The binder covers a helical surface and the adjoining loops and strands of a UPF0033 domain-containing protein from Vulcanisaeta. It is an antibody Fv, numbered sequentially along each chain. All structures and effects on binding described here are computed, not measured in a laboratory.

Target: MRVGELTVDLRGIGCPYGSTLAIQNFRDAPVGSVITFILDDEECYLTLKRLFPLLGQRVIKTEEQNKVYKLSVLKVRFF

Starting design: VH: QVQLVQSGAEVKKPGASVKVSCKASGYIFALRMLHWVRQAPGQGLEWMGYIYALVDTTKYNEKFRGKATMTSDTSASTAYMELSSLRSDDTAVYYCARYYGGKYYFAYWGQGTTVTVSS VL: DIVMTQSPSTLSASVGDRVTITCKASQDISNDVAWYQQKPGKAPKLLISDASTLESGVPSRFSGSGSGTEFTLTISSLQPDDFATYFCQQYYFKPYTFGQGTKLEIK

Computed backbone of the complex, before any changes:
């Protein structure tokens, strides 16, 4: 099990498929990892930003710059 | 089978307000952003903003801040846009629209609501 | 705001003609351009996204091209159903903006 930082680039991918890919990549990461999602779909970004706390995970950083959104999530529990 | 059905045409006097509705079907209303676009007579289209019920968020084109108020009733799958302090230059067709997947172009449109402001 | 400038404002053409409508952006917007057709009294209909991707159900005589700042919509052989107003739209930055439109009229 490797705990670390992972960047998942989802630009060019819309919802709901972008959300599905984000969840899959997050599920595959070990607890304690920080996963940063890079998105260009505002709907998908806002959805994921809401979703991860509802799943008991911790959003630790957000960046909103031009058409690029970054969402960093700490995996605090198994999912 | 996504459908957006808007309320009927309105004729108003300057200074009044109007509330346009957009009833959505064929998808889960709260899970997708709903946008508003206006078209003044003989002119192009202007993006006004969106409402996203899932996260209780509205975003406005700065041009319409203070003029437009966007709300929704999730239980009725209906979005609303209220225009206040109407002036003759608010005369336009107002559309609700939903963009397609992960890009901000509009594949689904309501039929439009004509608002006419005349003295 | 990113300004989208369409030309020409009005285009007169005959059935069977090849027509081209141009849209210029005030800055580089990559390929974040859509094209719409609008008939009187009707909502816009999406034709093309990402500058060149044809929407499902749109006839193959429609095509789009361009990147950066200059984009074109082409109708290869004009049909009676194509007389309408056409708009480009950028979705690179908010606020999303549209061209002023090109009215395509029968000659």
């Amino acid at each position: 099990m490797r705990v670390g930082e992972l960047t998942v680039d989802l630009r060019g991918i819309g919802c709901p498929y972008g959300s599905t890919l984000a969840i899959q990549n997050f599920r595959d990461a070990p607890v304690g990892s920080v996963i940063t999602f890079i998105l260009d779909d505002e709907e998908c970004y806002l959805t994921l930003k809401r979703l991860f706390p509802l799943l008991g995970q911790r959003v630790i950083k957000t960046e909103e710059q031009n058409k690029v959104y970054k969402l960093s999530v700490l995996k605090v529990r198994f999912f | 089978q996504v459908q957006l059905v808007q309320s009927g045409a309105e004729v108003k006097k300057p200074g009044a307000s109007v509330k346009v509705s957009c009833k959505a079907s064929g998808y889960i209303f709260a899970l997708r952003m709903l946008h508003w676009v206006r078209q003044a007579p003989g002119q192009g289209l202007e993006w006004m903003g969106y409402i996203y019920a899932l996260v209780d968020t509205t975003k406005y084109n700065e041009k319409f801040r203070g003029k437009a108020t966007m709300t929704s009733d999730t239980s009725a799958s209906t979005a609303y846009m209220e225009l206040s302090s109407l002036r003759s230059d608010d005369t336009a067709v107002y559309y609700c629209a939903r963009y397609y997947g992960g890009k901000y172009y509009f594949a689904y449109w309501g039929q439009g609501t004509t608002v006419t402001v005349s003295s | 705001d990113i300004v989208m400038t369409q030309s020409p404002s009005t285009l007169s053409a005959s059935v069977g003609d090849r027509v081209t409508i141009t849209c210029k952006a005030s800055q580089d917007i990559s390929n974040d351009v859509a094209w719409y057709q609008q008939k009187p009294g009707k909502a816009p209909k999406l034709l093309i996204s990402d500058a060149s991707t044809l929407e499902s159900g749109v006839p193959s005589r429609f095509s789009g091209s361009g990147s950066g700042t200059e984009f074109t919509l082409t109708i290869s052989s004009l049909q009676p159903d194509d007389f309408a107003t056409y708009f480009c739209q950028q979705y690179y930055f908010k606020p999303y903006t549209f061209g002023q439109g090109t009215k395509l009229e029968i000659k």

Initially, heavy R32, M33, Y50, Y52, V55, Y99 and Y104 meet the helix bearing target E42, E43, L46, T47 and R50. The light chain reaches target E42, N66, K67 and Y69. Each variant is made from and compared with the template, the best design so far.

Heavy R32W is predicted to impair binding. In CDR-H1, the arginine lies against target E43 and forms a salt bridge with it, which neutral tryptophan cannot do. The variant cannot be placed reliably on the target, so lost charge pairing is only an inferred cause. The template keeps arginine.

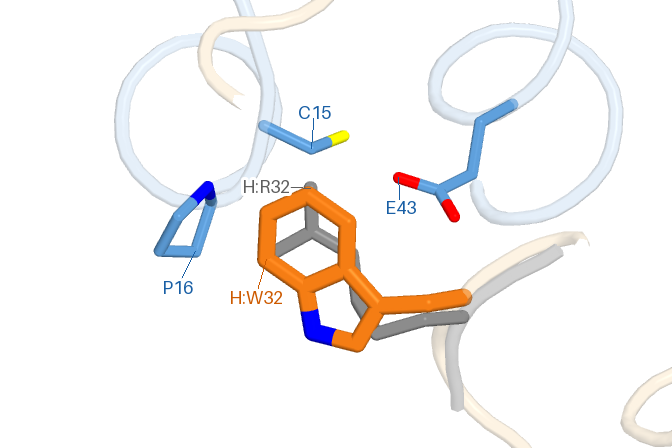
Heavy R32W overlaid on the template pose near target C15, P16 and E43, with the old side chain gray, the new one orange and target residues blue. In every panel, a dashed line is a polar contact in that particular model; the text follows the consensus of the predictions, so the two can differ.

Heavy M33I is expected to enhance affinity and enters the template. Both side chains rest against target E42 and E43, and the backbone hydrogen bond to E43 persists. Heavy Y52 gains a hydrogen bond to the target E43 backbone, while heavy Y104 replaces light Y92 and F93 against target K67. The stiffer, branched isoleucine may seat the neighboring loops more favorably.

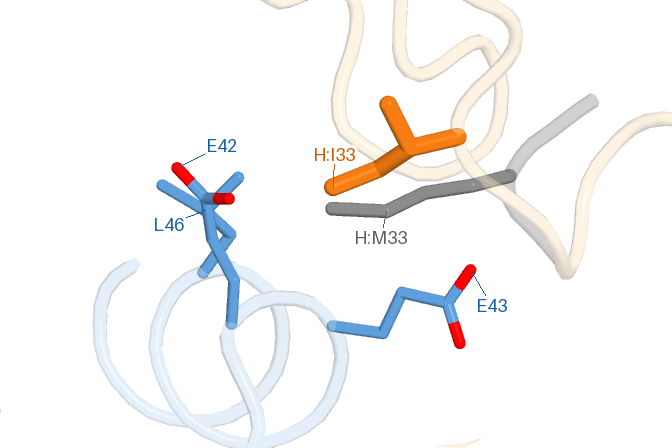
Heavy M33I beside target E42, E43 and L46.

With heavy Y50P and light Y92Q, the modelled interface deteriorates sharply, and neither is kept. Heavy Y50 in CDR-H2 hydrogen-bonds to target E42 and lies against E42 and L46, whereas light Y92 only grazes target N66 and K67. Proline offers neither hydroxyl nor aromatic surface and is the likelier cause, but the mutations are not separated and the new pose is uncertain.

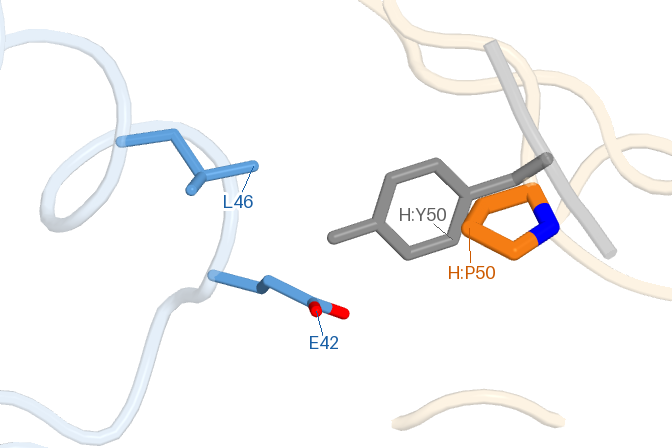
Heavy Y50P overlaid on the template pose, with target E42 and L46.

The heavy Y52L variant is expected to be a weaker binder and is set aside. This CDR-H2 tyrosine covers target E43 and L46 and hydrogen-bonds to T47 and the E43 backbone. Leucine retains only the L46 contact, suggesting that hydrophobicity alone is insufficient on this partly polar stretch of helix.

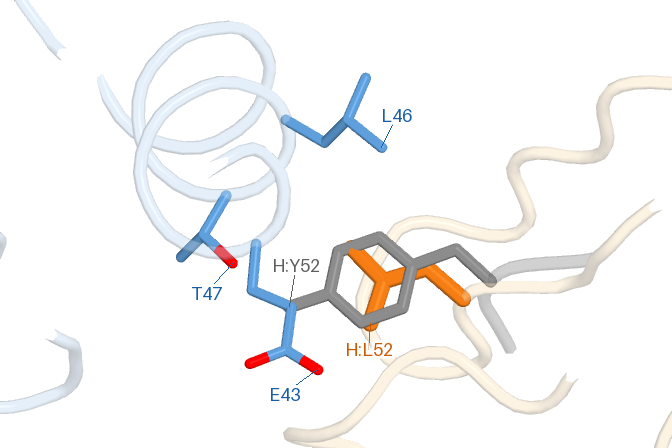
Heavy Y52L with target E43, L46 and T47.

Together, heavy R32Y and heavy Y50N are predicted to destabilize the complex greatly, leaving the template unchanged. Tyrosine cannot reproduce the salt bridge to target E43, and asparagine is probably too short to span target E42 and L46. No dependable pose is available to test either inference.

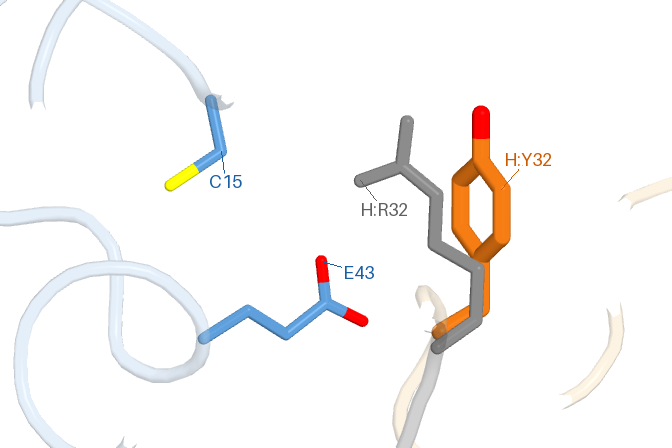
Heavy R32Y superimposed on the template pose near target C15 and E43.

Combining heavy R32W with heavy Y50W is expected to reduce affinity severely, and both are dropped. The decline exceeds that for R32W alone, suggesting that a larger aromatic ring does not replace the fit and hydroxyl of tyrosine beside target E42. The variant's own contacts remain uncertain.

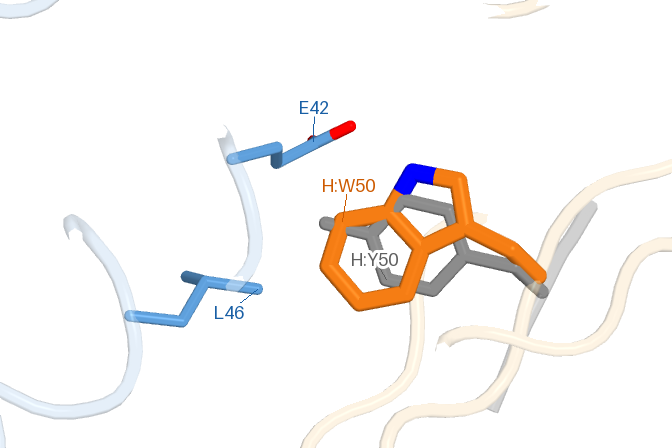
Heavy Y50W superimposed on the template pose near target E42 and L46.

Heavy R32N is predicted to impair binding greatly and is not retained. Asparagine is polar but lacks the reach and charge with which arginine engages target E43. Although the pose is unresolved, the declines with both small and bulky replacements point to the lost salt bridge.

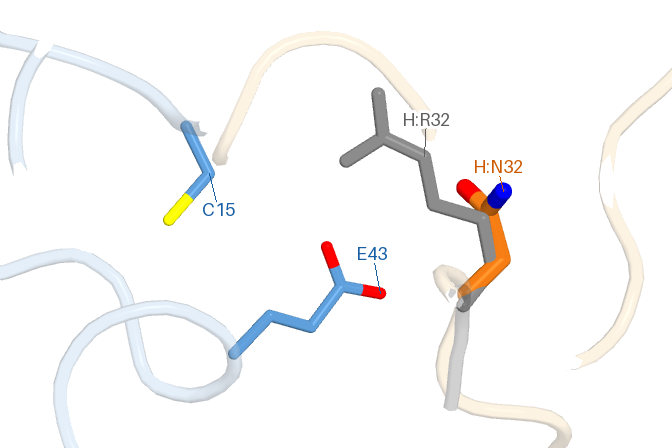
Heavy R32N laid onto the template pose, with target C15 and E43.

Light Y96W leaves predicted binding essentially unchanged, so tyrosine stays. Either ring at this CDR-L3 position only brushes target K67, and the added bulk appears to find nothing further to engage.

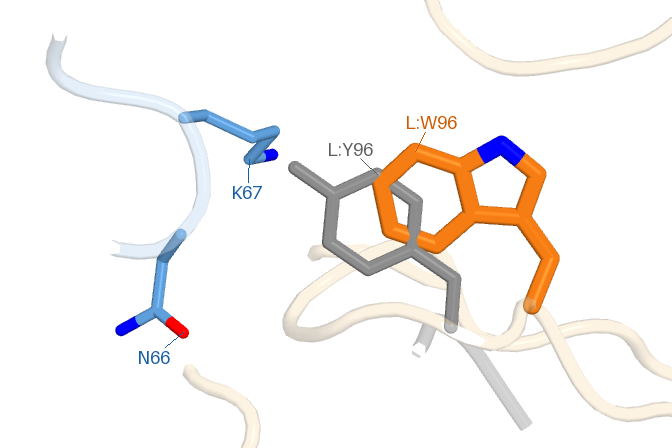
Light Y96W near target N66 and K67.

With light Y92L and light F93Q, the modelled interface improves, and this variant becomes the template. The original CDR-L3 rings make only glancing contact around target N66, whereas leucine and glutamine both settle against it. Slimmer side chains may suit this polar loop better, although their separate contributions are unknown.

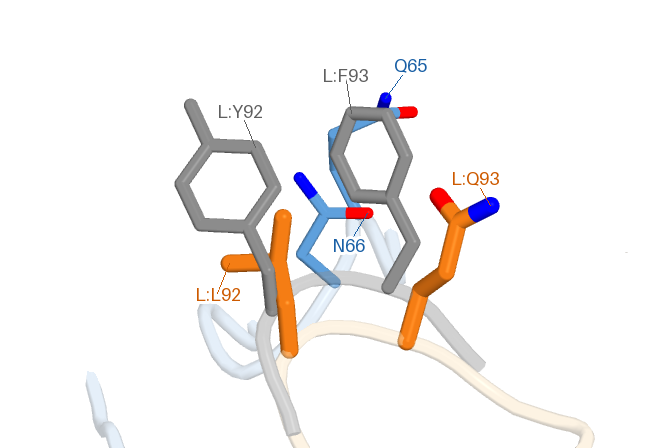
Light Y92L and F93Q beside target Q65 and N66.

The variant carrying heavy R32N and heavy I33H is expected to be a much weaker binder and is discarded. It adopts a different pose, in which asparagine has no persistent target contact. Histidine lies against target E43 and hydrogen-bonds to it, but lacks isoleucine's contact with E42. The new bond apparently does not offset the lost salt bridge and packing.

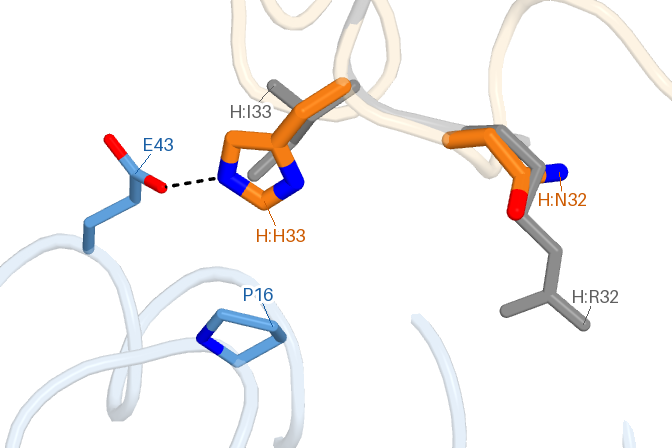
Heavy I33H and R32N near target P16 and E43, with the template laid onto the new pose.

Heavy G101K with light Q93S is predicted to stabilize the complex, and both are carried forward. Glycine in CDR-H3 makes no lasting contact, whereas lysine reaches a target loop and hydrogen-bonds to the C15 backbone. Serine loosens the contact with target N66, and heavy Y52 loses its bond to the target E43 backbone. Lysine therefore seems the likelier contributor, though this pair does not isolate it.

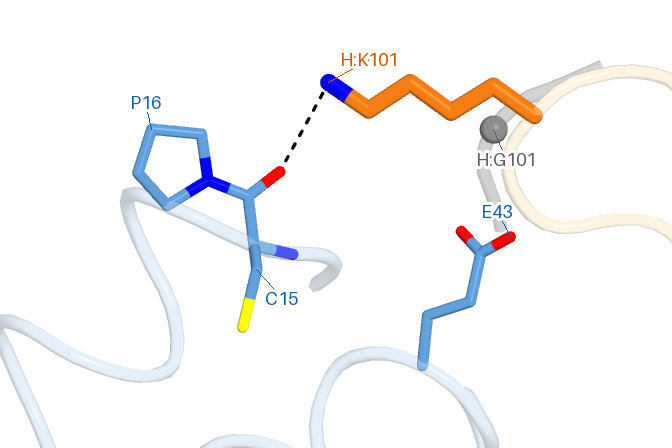
Heavy G101K with target C15, P16 and E43.

Heavy Y99A is expected to enhance affinity and joins the template. By this stage the CDR-H3 tyrosine no longer engages the target consistently, nor does alanine. Elsewhere, heavy T57 comes against target L46, and light K94 loses its hydrogen bond to target Y69. Removing bulk may let the loops resettle, but direct contacts do not explain the gain.

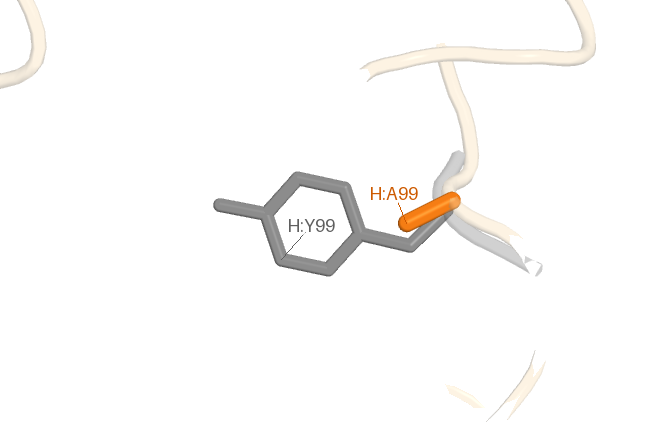
Heavy Y99A, with no target residue close enough to draw.

Heavy L31M and heavy Y100R together make little difference to expected affinity and are not adopted. Methionine, like leucine, only skims target E43, and neither residue at heavy position 100 holds a target contact. Added positive charge seems to offer little without a partner.

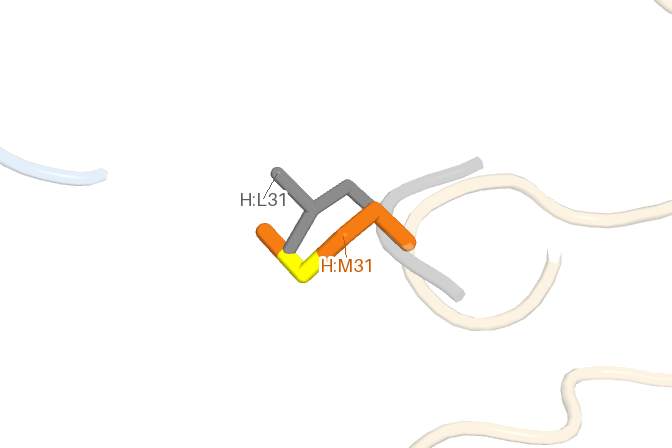
Heavy L31M, with no target residue within drawing range.

With heavy L31E, predicted binding is again about the same, and leucine remains. Contact with target E43 is marginal before and after, which may explain why a like charge is tolerated at this edge of CDR-H1.

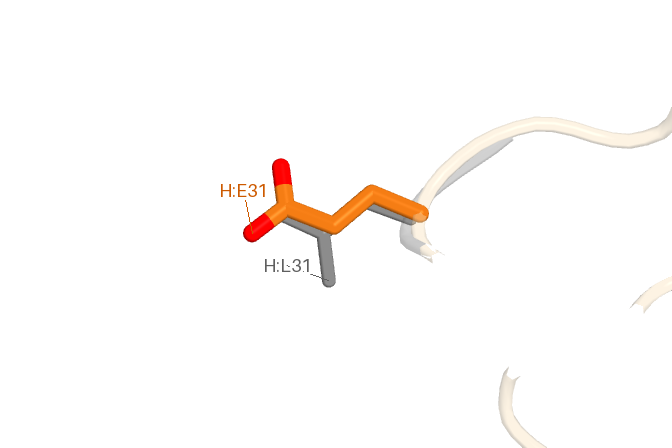
Heavy L31E, with no target residue near enough to show.

Heavy K101M is expected to reduce affinity sharply, so lysine is retained. Methionine has similar reach but no ammonium group, and the hydrogen bond to the target C15 backbone gives way to a faint contact. This single mutation suggests that the charged donor at the tip matters more than length alone.

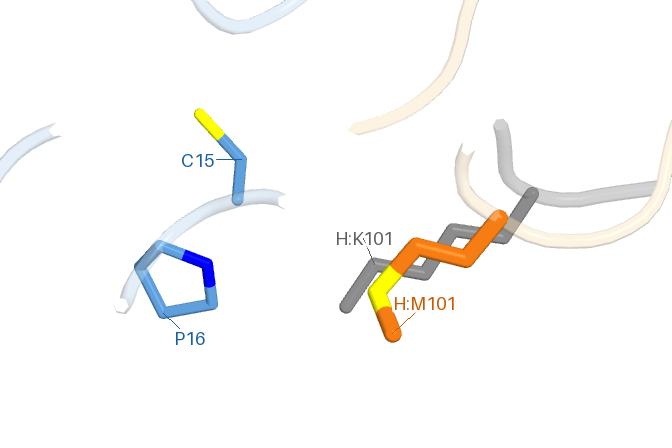
Heavy K101M beside target C15 and P16.

When heavy Y50D accompanies heavy Y52F, the modelled interface deteriorates severely, and the template stands. Aspartate replaces a hydrogen bond and aromatic packing with a negative charge close to target E42, a probable repulsion. Phenylalanine still covers target E43 and L46 but cannot hydrogen-bond to T47, and heavy T57 loses contact with target L46. Either mutation could contribute.

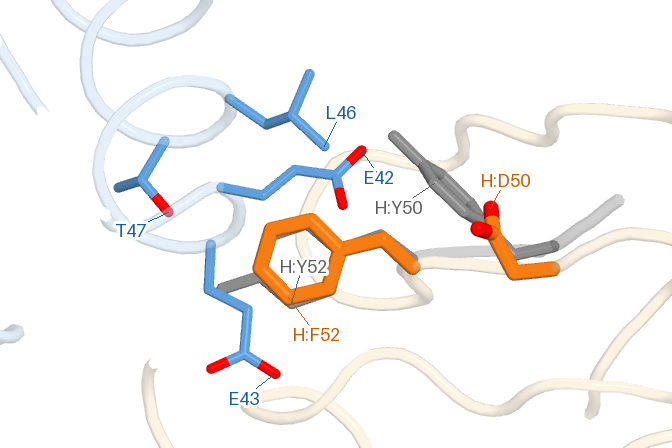
Heavy Y52F and Y50D with target E42, E43, L46 and T47.

Heavy R32Y plus light Y91D is predicted to destabilize the complex greatly and is not carried forward. Aspartate in CDR-L3 turns a slight contact with target K67 into a salt bridge, but tyrosine gives up arginine's bridge to target E43. CDR-H3 also changes partners: heavy K101 and Y104 lose their hydrogen bonds to the target backbone at C15, D40 and E42, while heavy G102 and Y104 form new ones to target E43 and E42, respectively. The gains apparently fall well short of the losses.

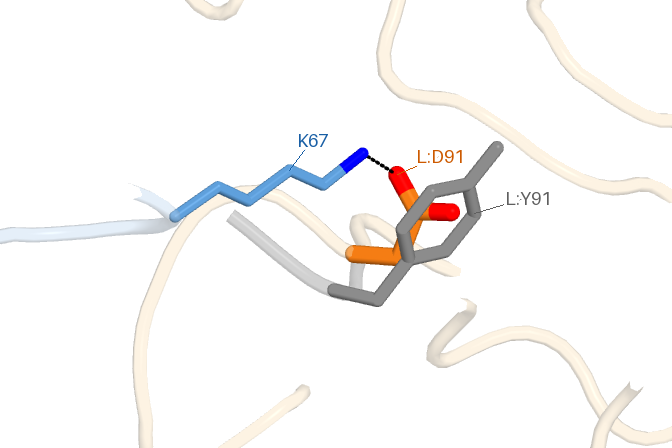
Light Y91D beside target K67.

Light D32E and light K94H jointly are predicted to impair binding severely, and neither is kept. Glutamate in CDR-L1 preserves the salt bridge to target K67 and adds packing. Histidine in CDR-L3, shorter than lysine and mostly neutral, scarcely reaches target E42 and loses that salt bridge. This loss is the more plausible cause, though it is not tested alone.

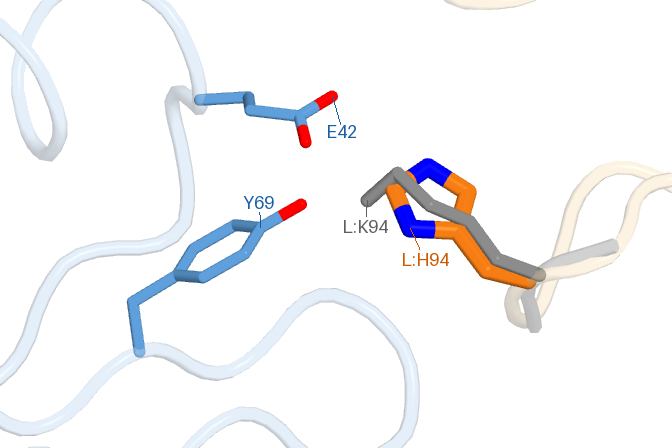
Light K94H near target E42 and Y69.

The best design overall carries heavy M33I, Y99A and G101K with light Y92L and F93S. It is expected to be a much stronger binder than the starting design, and its interface is modelled with confidence.

Final design: VH: QVQLVQSGAEVKKPGASVKVSCKASGYIFALRILHWVRQAPGQGLEWMGYIYALVDTTKYNEKFRGKATMTSDTSASTAYMELSSLRSDDTAVYYCARAYKGKYYFAYWGQGTTVTVSS VL: DIVMTQSPSTLSASVGDRVTITCKASQDISNDVAWYQQKPGKAPKLLISDASTLESGVPSRFSGSGSGTEFTLTISSLQPDDFATYFCQQYLSKPYTFGQGTKLEIK

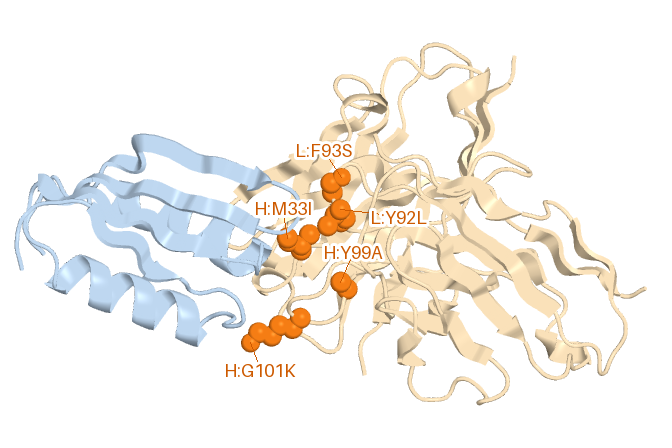
The final complex, with the target pale blue, the binder pale orange and side chains that differ from the start as orange spheres.

The predictions favor a binder that meets the target's acidic helix with long, positive side chains: heavy R32 for target E43 and, on less direct evidence, light K94 for target E42. Around these, they favor branched, hydrophobic heavy I33 and the tyrosines heavy Y50 and Y52, which cover target L46 while hydrogen-bonding to E42 and T47. Heavy K101 and Y104 supply hydrogen bonds to the target backbone, while light D32 and heavy K59 pair with target K67 and E64, respectively. Smaller, nonaromatic residues are preferred at heavy position 99 and, taken together, light positions 92 and 93, whereas heavy position 31 and light position 96 tolerate the substitutions tried. The predictions disfavor neutral replacements for heavy R32 or K101, loss of either CDR-H2 tyrosine, and probably a negative charge beside target E42.